Replacements in a minibinder against a nucleic acid-binding protein from Planctomycetota

Target sequence: MIFVDTWAWIGMADDTDQYHAAVIKQHRKLLKKNRRYVTTDAVLGELIDYLYDATAEPQARAFIRGLLGKANAGTLQLVHISPEYFQRAWQMRQKYHDKPDISFVDFTSMVVMQDLGIVDVFTGDAHFKKVNLGFRLFP

Starting binder sequence: NNGLSSYEEAEKLVAEFLAENPDLAELYREIGDEELRKEFVRNFGLTVKAFPEMTQAELRAVARSYLAEAAEKYRKLQ

Predicted starting complex, target first:
Amino acid sequence: MIFVDTWAWIGMADDTDQYHAAVIKQHRKLLKKNRRYVTTDAVLGELIDYLYDATAEPQARAFIRGLLGKANAGTLQLVHISPEYFQRAWQMRQKYHDKPDISFVDFTSMVVMQDLGIVDVFTGDAHFKKVNLGFRLFP
Amino acid sequence: NNGLSSYEEAEKLVAEFLAENPDLAELYREIGDEELRKEFVRNFGLTVKAFPEMTQAELRAVARSYLAEAAEKYRKLQ
Repeated sequence: MIFVDTWAWIGMADDTDQYHAAVIKQHRKLLKKNRRYVTTDAVLGELIDYLYDATAEPQARAFIRGLLGKANAGTLQLVHISPEYFQRAWQMRQKYHDKPDISFVDFTSMVVMQDLGIVDVFTGDAHFKKVNLGFRLFP
Repeated sequence: NNGLSSYEEAEKLVAEFLAENPDLAELYREIGDEELRKEFVRNFGLTVKAFPEMTQAELRAVARSYLAEAAEKYRKLQ
């Protein structure tokens, strides 16, 4: 399994994103290796906000409806941020108070990854390395 | 055929998909409003274009979601 961050979803969804070509190339490699994608409702919330601001509404809607369809089919694992996950992310925010560039959503992602035993993350953001928890970034 | 319009490409894709999925074809035909059926064709086509490697299970889940929306809109017209 590999965790998919907002950065990667944006790169897939928005063909004007500077990383679009690189993200699509990485996505195809991961699909060829039969990698199962995991993400969270918090990540989707960030993606929804981004796409509705940055792309035409029909395009944004089509992409989100596609992801929800994949989740409903069971091929994308969509994890909800429970009260327990929220509290653990809040503890991490406090622990890493010296890294204000790491978002709370990133901490919820890290909590989910730790709980599920996932070390691989599809992102171009260095935030997952800054915590030194053994996460491996793709690309 | 790259000479088809964006809608015509979506229409062909939907026709092929519904031919393989008769339960969903029945739901599609039950939408008695042509504009709502065209809206389904456009929206489903956009999602498939965004995810060209979707499995049949994924395509069916997406189609059900769009068809349920169209059916609800149709009920409100009546």

Every structure and every change in binding described here is a computed prediction, not a measurement.

1. Problem: In the binder's third helix, Leu46 rests against the target's Pro58. What follows from changing leucine 46 to valine? Solution: The mutant ranks far worse, and the parent sequence stays. No reliable placement on the target is found. Valine is shorter and branches next to the backbone, so it may fit this spot poorly.

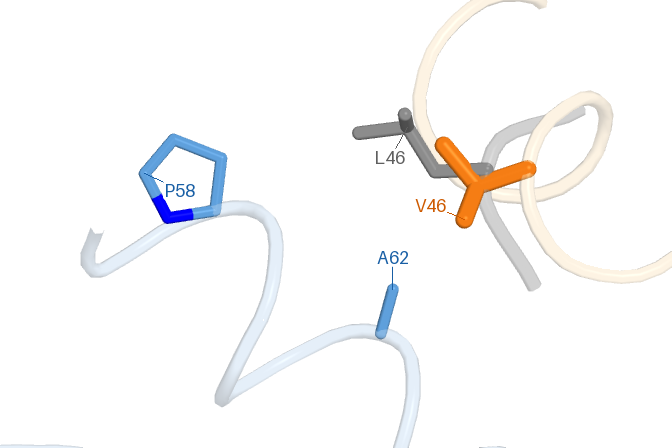
Leucine 46 to valine, overlaid on the parent's pose near target Pro58 and Ala62, with the old side chain gray, the new one orange and target residues blue. The close-ups each come from a single predicted structure, whose polar contacts are dashed; only those that persist from model to model count as bonds in the text.

2. Problem: Ala57, in the binder's fourth helix, only grazes target Ala73. How does alanine 57 to lysine fare? Solution: It is predicted to strengthen binding, and the mutant becomes the parent sequence. Lys57 lies against Ala73 and hydrogen-bonds to its backbone. The longer side chain probably bridges a gap that alanine leaves open.

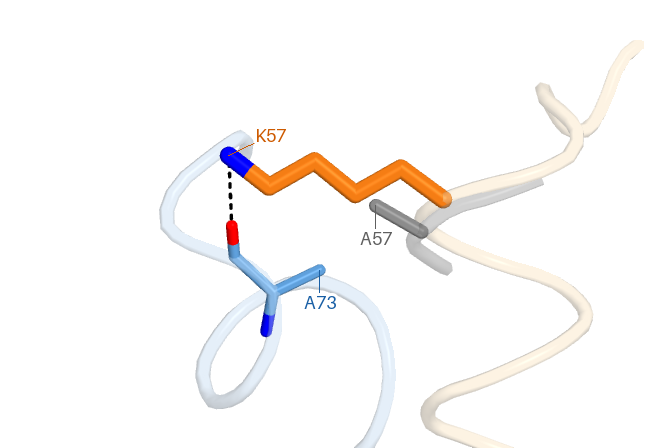
Alanine 57 to lysine, beside target Ala73.

3. Problem: Binder Leu46 touches target Pro58, while Glu58 in the fourth helix lies against target Lys70 and Thr75, with a salt bridge to the first and a hydrogen bond to the second. What if we combine leucine 46 to isoleucine with glutamate 58 to methionine? Solution: The pair comes out far behind in the prediction and is dropped. The binder's position becomes uncertain. Methionine cannot reproduce glutamate's polar bonds, a plausible cost, but this mutant cannot separate the two replacements.

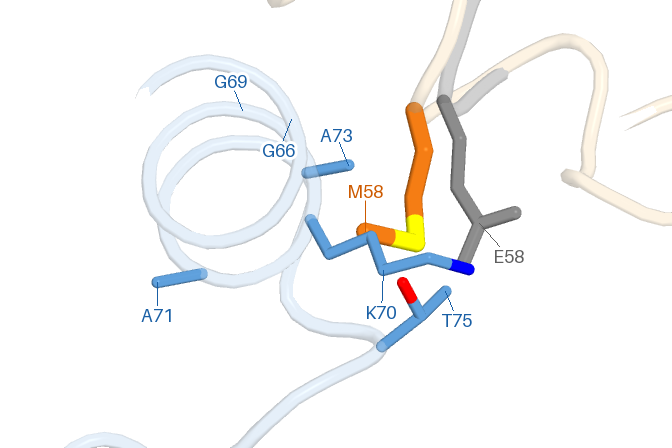
Glutamate 58 to methionine, overlaid on the parent's pose near target Lys70, Ala73 and Thr75.

4. Problem: From the loop between those helices, binder Phe51 contacts target Phe63, Gly66, Leu67 and Lys70. What does phenylalanine 51 to tryptophan do? Solution: The replacement is predicted to stabilize the complex and is carried forward. Trp51 keeps those partners, reaches target Trp9 and Met12, and hydrogen-bonds to the backbone of Phe63. Binder Ala50 also meets Phe63, although Glu53 leaves target Leu31 and Ser65 loses a backbone hydrogen bond to target Arg65. The larger ring probably fills this mostly hydrophobic pocket better, and its NH supplies a donor that phenylalanine lacks.

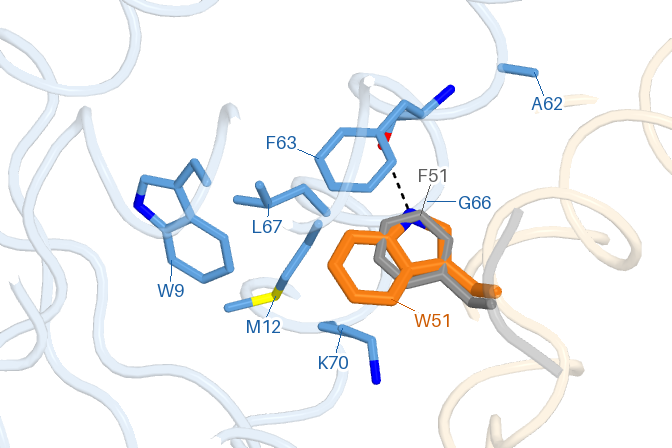
Phenylalanine 51 to tryptophan, among target Trp9, Met12, Phe63, Gly66, Leu67 and Lys70.

5. Problem: Binder Glu58 bonds to target Lys70 and Thr75. What is the effect of glutamate 58 to alanine alone? Solution: Binding is predicted to weaken sharply, with no dependable docked structure, so Glu58 stays. Alanine, like methionine, lacks a carboxylate, suggesting that these polar bonds help hold the binder in place.

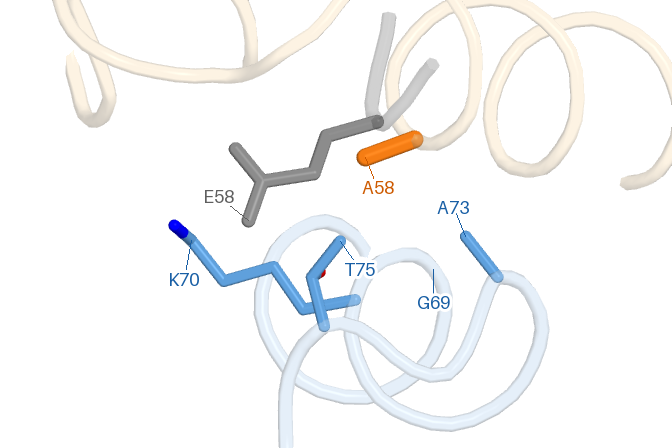
Glutamate 58 to alanine, near target Lys70 and Thr75.

6. Problem: Tyr66, in the binder's fourth helix, leans on target Arg65. How does tyrosine 66 to phenylalanine compare? Solution: The mutant is inferior by the score and is set aside. The ring still meets Arg65, but binder Thr47 loses its packing and hydrogen bond with target Ala62, and binder Ala61 leaves target Gly69. Tyrosine may help seat the helices, though the contacts reveal no direct role for its hydroxyl.

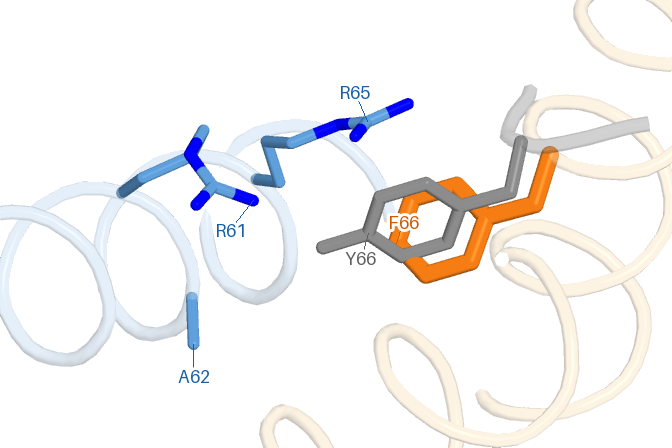
Tyrosine 66 to phenylalanine, near target Arg61, Ala62 and Arg65.

7. Problem: Binder Ala50, in the third helix, touches target Phe63. What happens with alanine 50 to leucine? Solution: This is predicted to destabilize the complex greatly, and alanine is kept. The modelling settles on no clear arrangement of the two proteins. There is probably too little room for leucine against the target's helix.

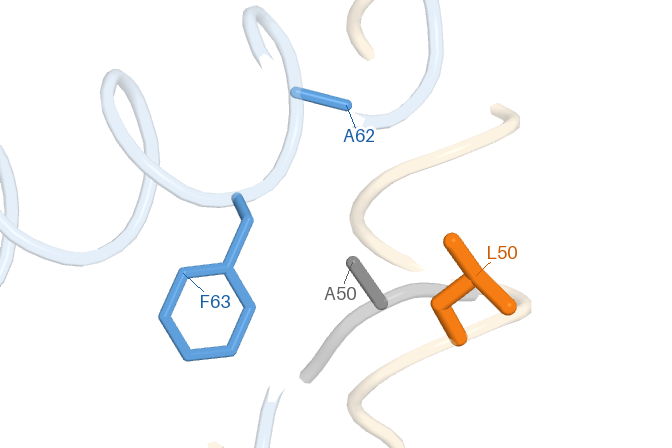
Alanine 50 to leucine, overlaid on the parent's pose beside target Ala62 and Phe63.

8. Problem: Gln56, in the binder's fourth helix, makes no lasting contact with the target. Where does glutamine 56 to glutamate rank? Solution: It ranks about level with the parent sequence, which is retained. Glu56 also finds no steady partner, so the added charge presumably has little to act on.

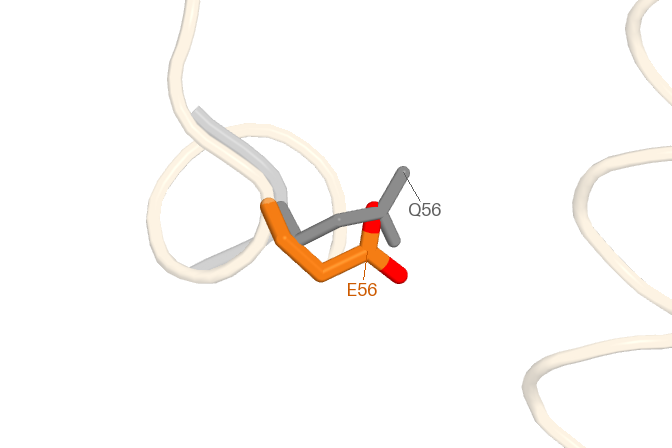
Glutamine 56 to glutamate, with no target residue close enough to draw.

9. Problem: Binder Trp51 fills the pocket around target Phe63, and Tyr66 lies against target Arg65. What comes of tryptophan 51 to phenylalanine together with tyrosine 66 to glutamate? Solution: The mutant ranks much worse and is discarded. Phe51 gives up Trp9, Met12 and the backbone hydrogen bond. Glu66 touches Arg65 without forming a salt bridge, while binder Thr47 detaches from target Ala62 and Ser65 loses its hydrogen bond to Arg65. Reversing the gain of mutant 4 probably explains part of the drop, but the glutamate's share is not isolated.

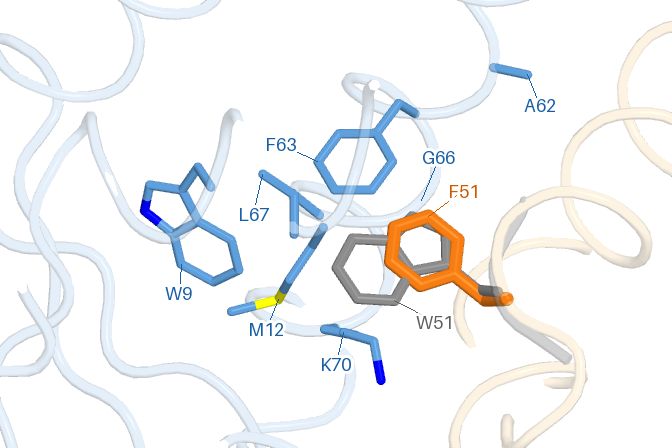
Tryptophan 51 to phenylalanine, among target Trp9, Met12, Phe63 and Leu67.

10. Problem: Met54, in the binder's loop, covers target Gly66 and Lys70. What does methionine 54 to asparagine bring? Solution: It comes out behind in the prediction, so methionine remains. Asn54 hydrogen-bonds to Lys70 but loses both packing contacts. An exposed hydrogen bond must compete with water, and here it seems worth less than nonpolar cover over a glycine and a lysine's hydrocarbon stem.

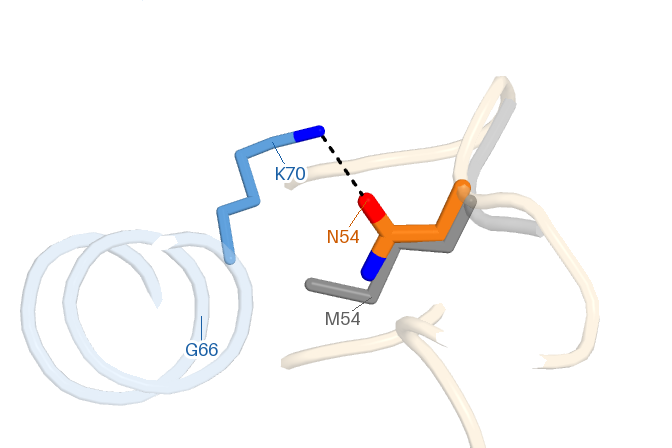
Methionine 54 to asparagine, beside target Gly66 and Lys70.

11. Problem: Binder Trp51 spans the pocket from target Trp9 and Met12 to Lys70. How does tryptophan 51 to threonine do? Solution: A large weakening of binding is predicted, and the parent sequence stands. The complex cannot be modelled with confidence. Threonine likely leaves the pocket mostly empty, consistent with the order of tryptophan, then phenylalanine, then threonine.

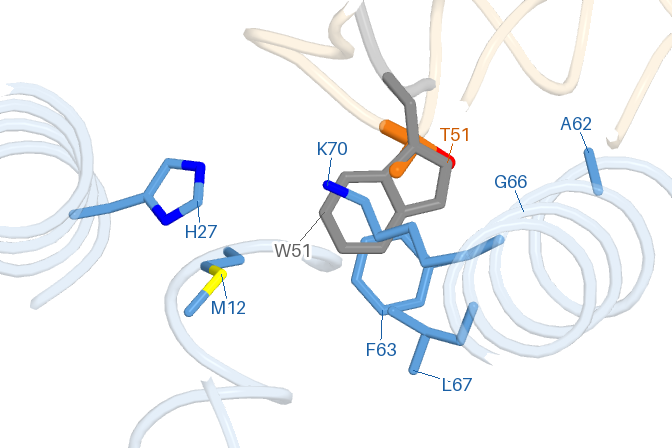
Tryptophan 51 to threonine, near target Met12, Phe63, Leu67 and Lys70.

12. Problem: In the current parent sequence, binder Leu46 just brushes target Pro58 and Ala62. What about leucine 46 to tyrosine? Solution: The mutant ranks worse and is not kept, even though Tyr46 settles against Pro58. The contacts do not explain the loss. With valine also behind, shape may matter more here than size.

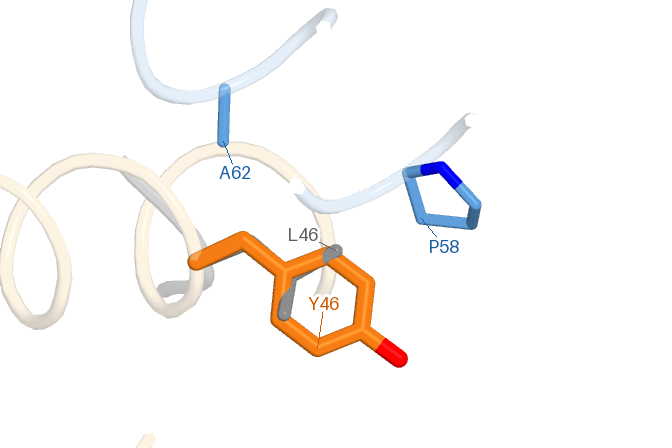
Leucine 46 to tyrosine, beside target Pro58 and Ala62.

13. Problem: Asn43, in the binder's third helix, hydrogen-bonds to target Arg61, and Met54 covers target Gly66 and Lys70. What results from asparagine 43 to phenylalanine plus methionine 54 to asparagine? Solution: The pair is far inferior by the score and is dropped. Phe43 trades the hydrogen bond for packing against target Ala62 and Arg65, and Asn54 again only bonds to Lys70. Binder Glu53 and Val62 gain contacts with target Leu31 and Arg65, respectively, but Thr47 loses Ala62 and Ala61 loses Ala73. Since Asn54 alone costs less, the bulky ring probably adds harm, perhaps by displacing Thr47.

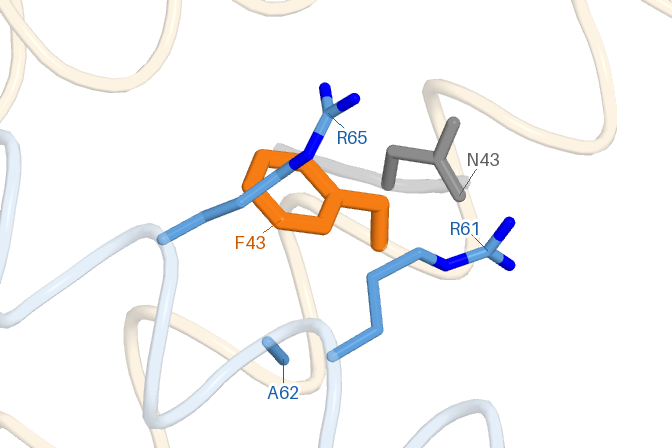
Asparagine 43 to phenylalanine, near target Arg61, Ala62 and Arg65.

14. Problem: Arg42, in the binder's third helix, has no steady partner on the target. What follows from the charge reversal arginine 42 to glutamate? Solution: Predicted binding is essentially unchanged, and the parent sequence continues. Glu42 likewise stays clear of the target, which probably explains the indifference.

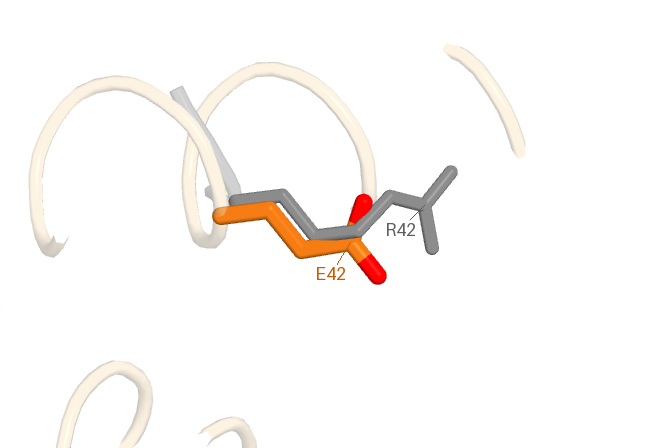
Arginine 42 to glutamate, with no target residue near enough to show.

15. Problem: In the binder's loop, Glu53 lies against target Arg28 and forms a salt bridge with it, while Thr55 has no consistent target contact. How do glutamate 53 to aspartate and threonine 55 to isoleucine fare together? Solution: The mutant comes out ahead in the prediction and becomes the parent sequence. Asp53 preserves both interactions with Arg28, and Ile55 lightly touches target Thr75. A shorter, less flexible acid or the added nonpolar surface might help, but the contacts change little and neither replacement can be credited alone.

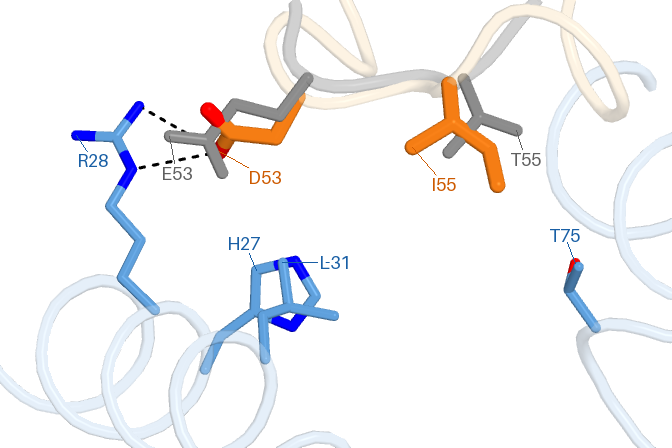
Glutamate 53 to aspartate and threonine 55 to isoleucine, near target Arg28, Leu31 and Thr75.

16. Problem: Binder Leu46 rests on target Pro58, and Glu69 in the fourth helix forms a salt bridge with target Arg65. What if we pair leucine 46 to isoleucine with glutamate 69 to aspartate? Solution: The combination is predicted to destabilize the complex and is left behind. Asp69 keeps the salt bridge, while Ile46 shifts from Pro58 to target Ala62. Binder Lys57 gains target Thr75, but Thr47 stops packing against Ala62. The rearrangement around Ala62 may be the cost, though either replacement could contribute.

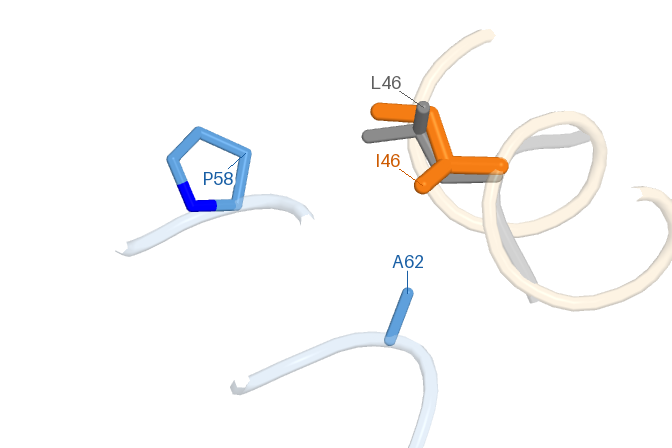
Leucine 46 to isoleucine, one of the paired replacements, beside target Pro58 and Ala62.

17. Problem: With binder Leu46 still against target Pro58, what does leucine 46 to isoleucine do by itself? Solution: It ranks worse, and leucine stays. Ile46 touches both Pro58 and Ala62, but binder Thr47 again loses its packing against Ala62. Isoleucine could therefore account for the result of mutant 16. Alongside valine and tyrosine, it suggests that leucine's shape best suits this part of the helix.

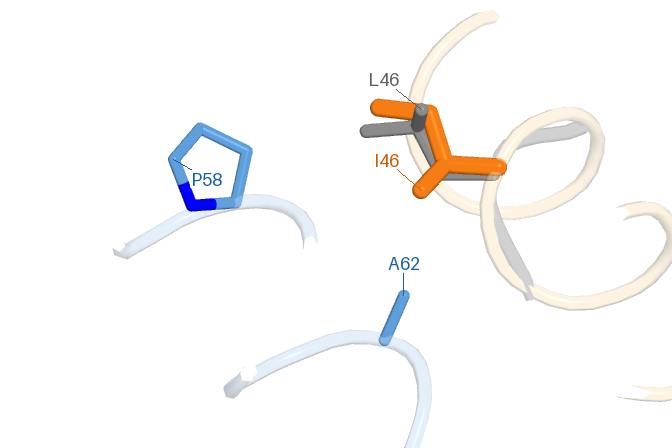
Leucine 46 to isoleucine alone, beside target Pro58 and Ala62.

The best design is mutant 15, which ranks far better than the start and has a confidently predicted interface. It carries phenylalanine 51 to tryptophan, glutamate 53 to aspartate, threonine 55 to isoleucine and alanine 57 to lysine.

Final binder sequence: NNGLSSYEEAEKLVAEFLAENPDLAELYREIGDEELRKEFVRNFGLTVKAWPDMIQKELRAVARSYLAEAAEKYRKLQ

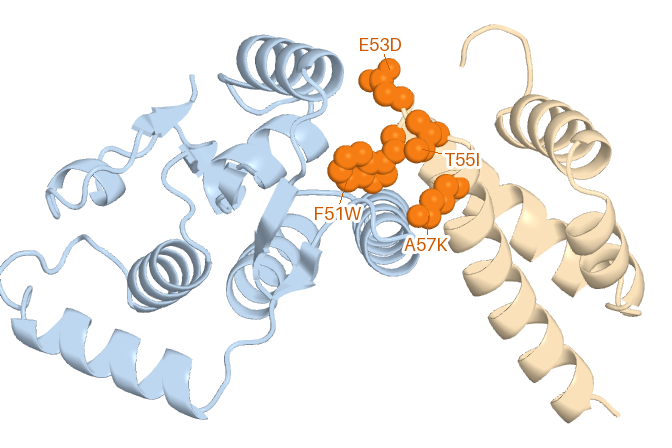
The whole final complex, with the target pale blue, the binder pale orange and the side chains that differ from the start as orange spheres.

Against this target, the predictions favor a large aromatic at binder position 51, with tryptophan reaching target Trp9 and Met12 and bonding to the backbone of Phe63. Around it they favor a small alanine at 50, nonpolar methionine at 54, leucine at 46 and tyrosine at 66. Polar groups complete the modelled interface: binder Glu58 meets target Lys70 and Thr75, Lys57 reaches the backbone of Ala73, Asp53 pairs with Arg28, Asn43 bonds to Arg61, and Ser65 and Glu69 engage Arg65. Binder Thr47 appears worth keeping against target Ala62, since several lower-ranked mutants lose that contact.

The predictions argue against shrinking position 51, enlarging 50, removing the acid at 58, putting asparagine at 54 or substituting Leu46 or Tyr66, and probably against a bulky ring at 43. Positions 42 and 56, which have no steady target contact, accept glutamate with little predicted effect.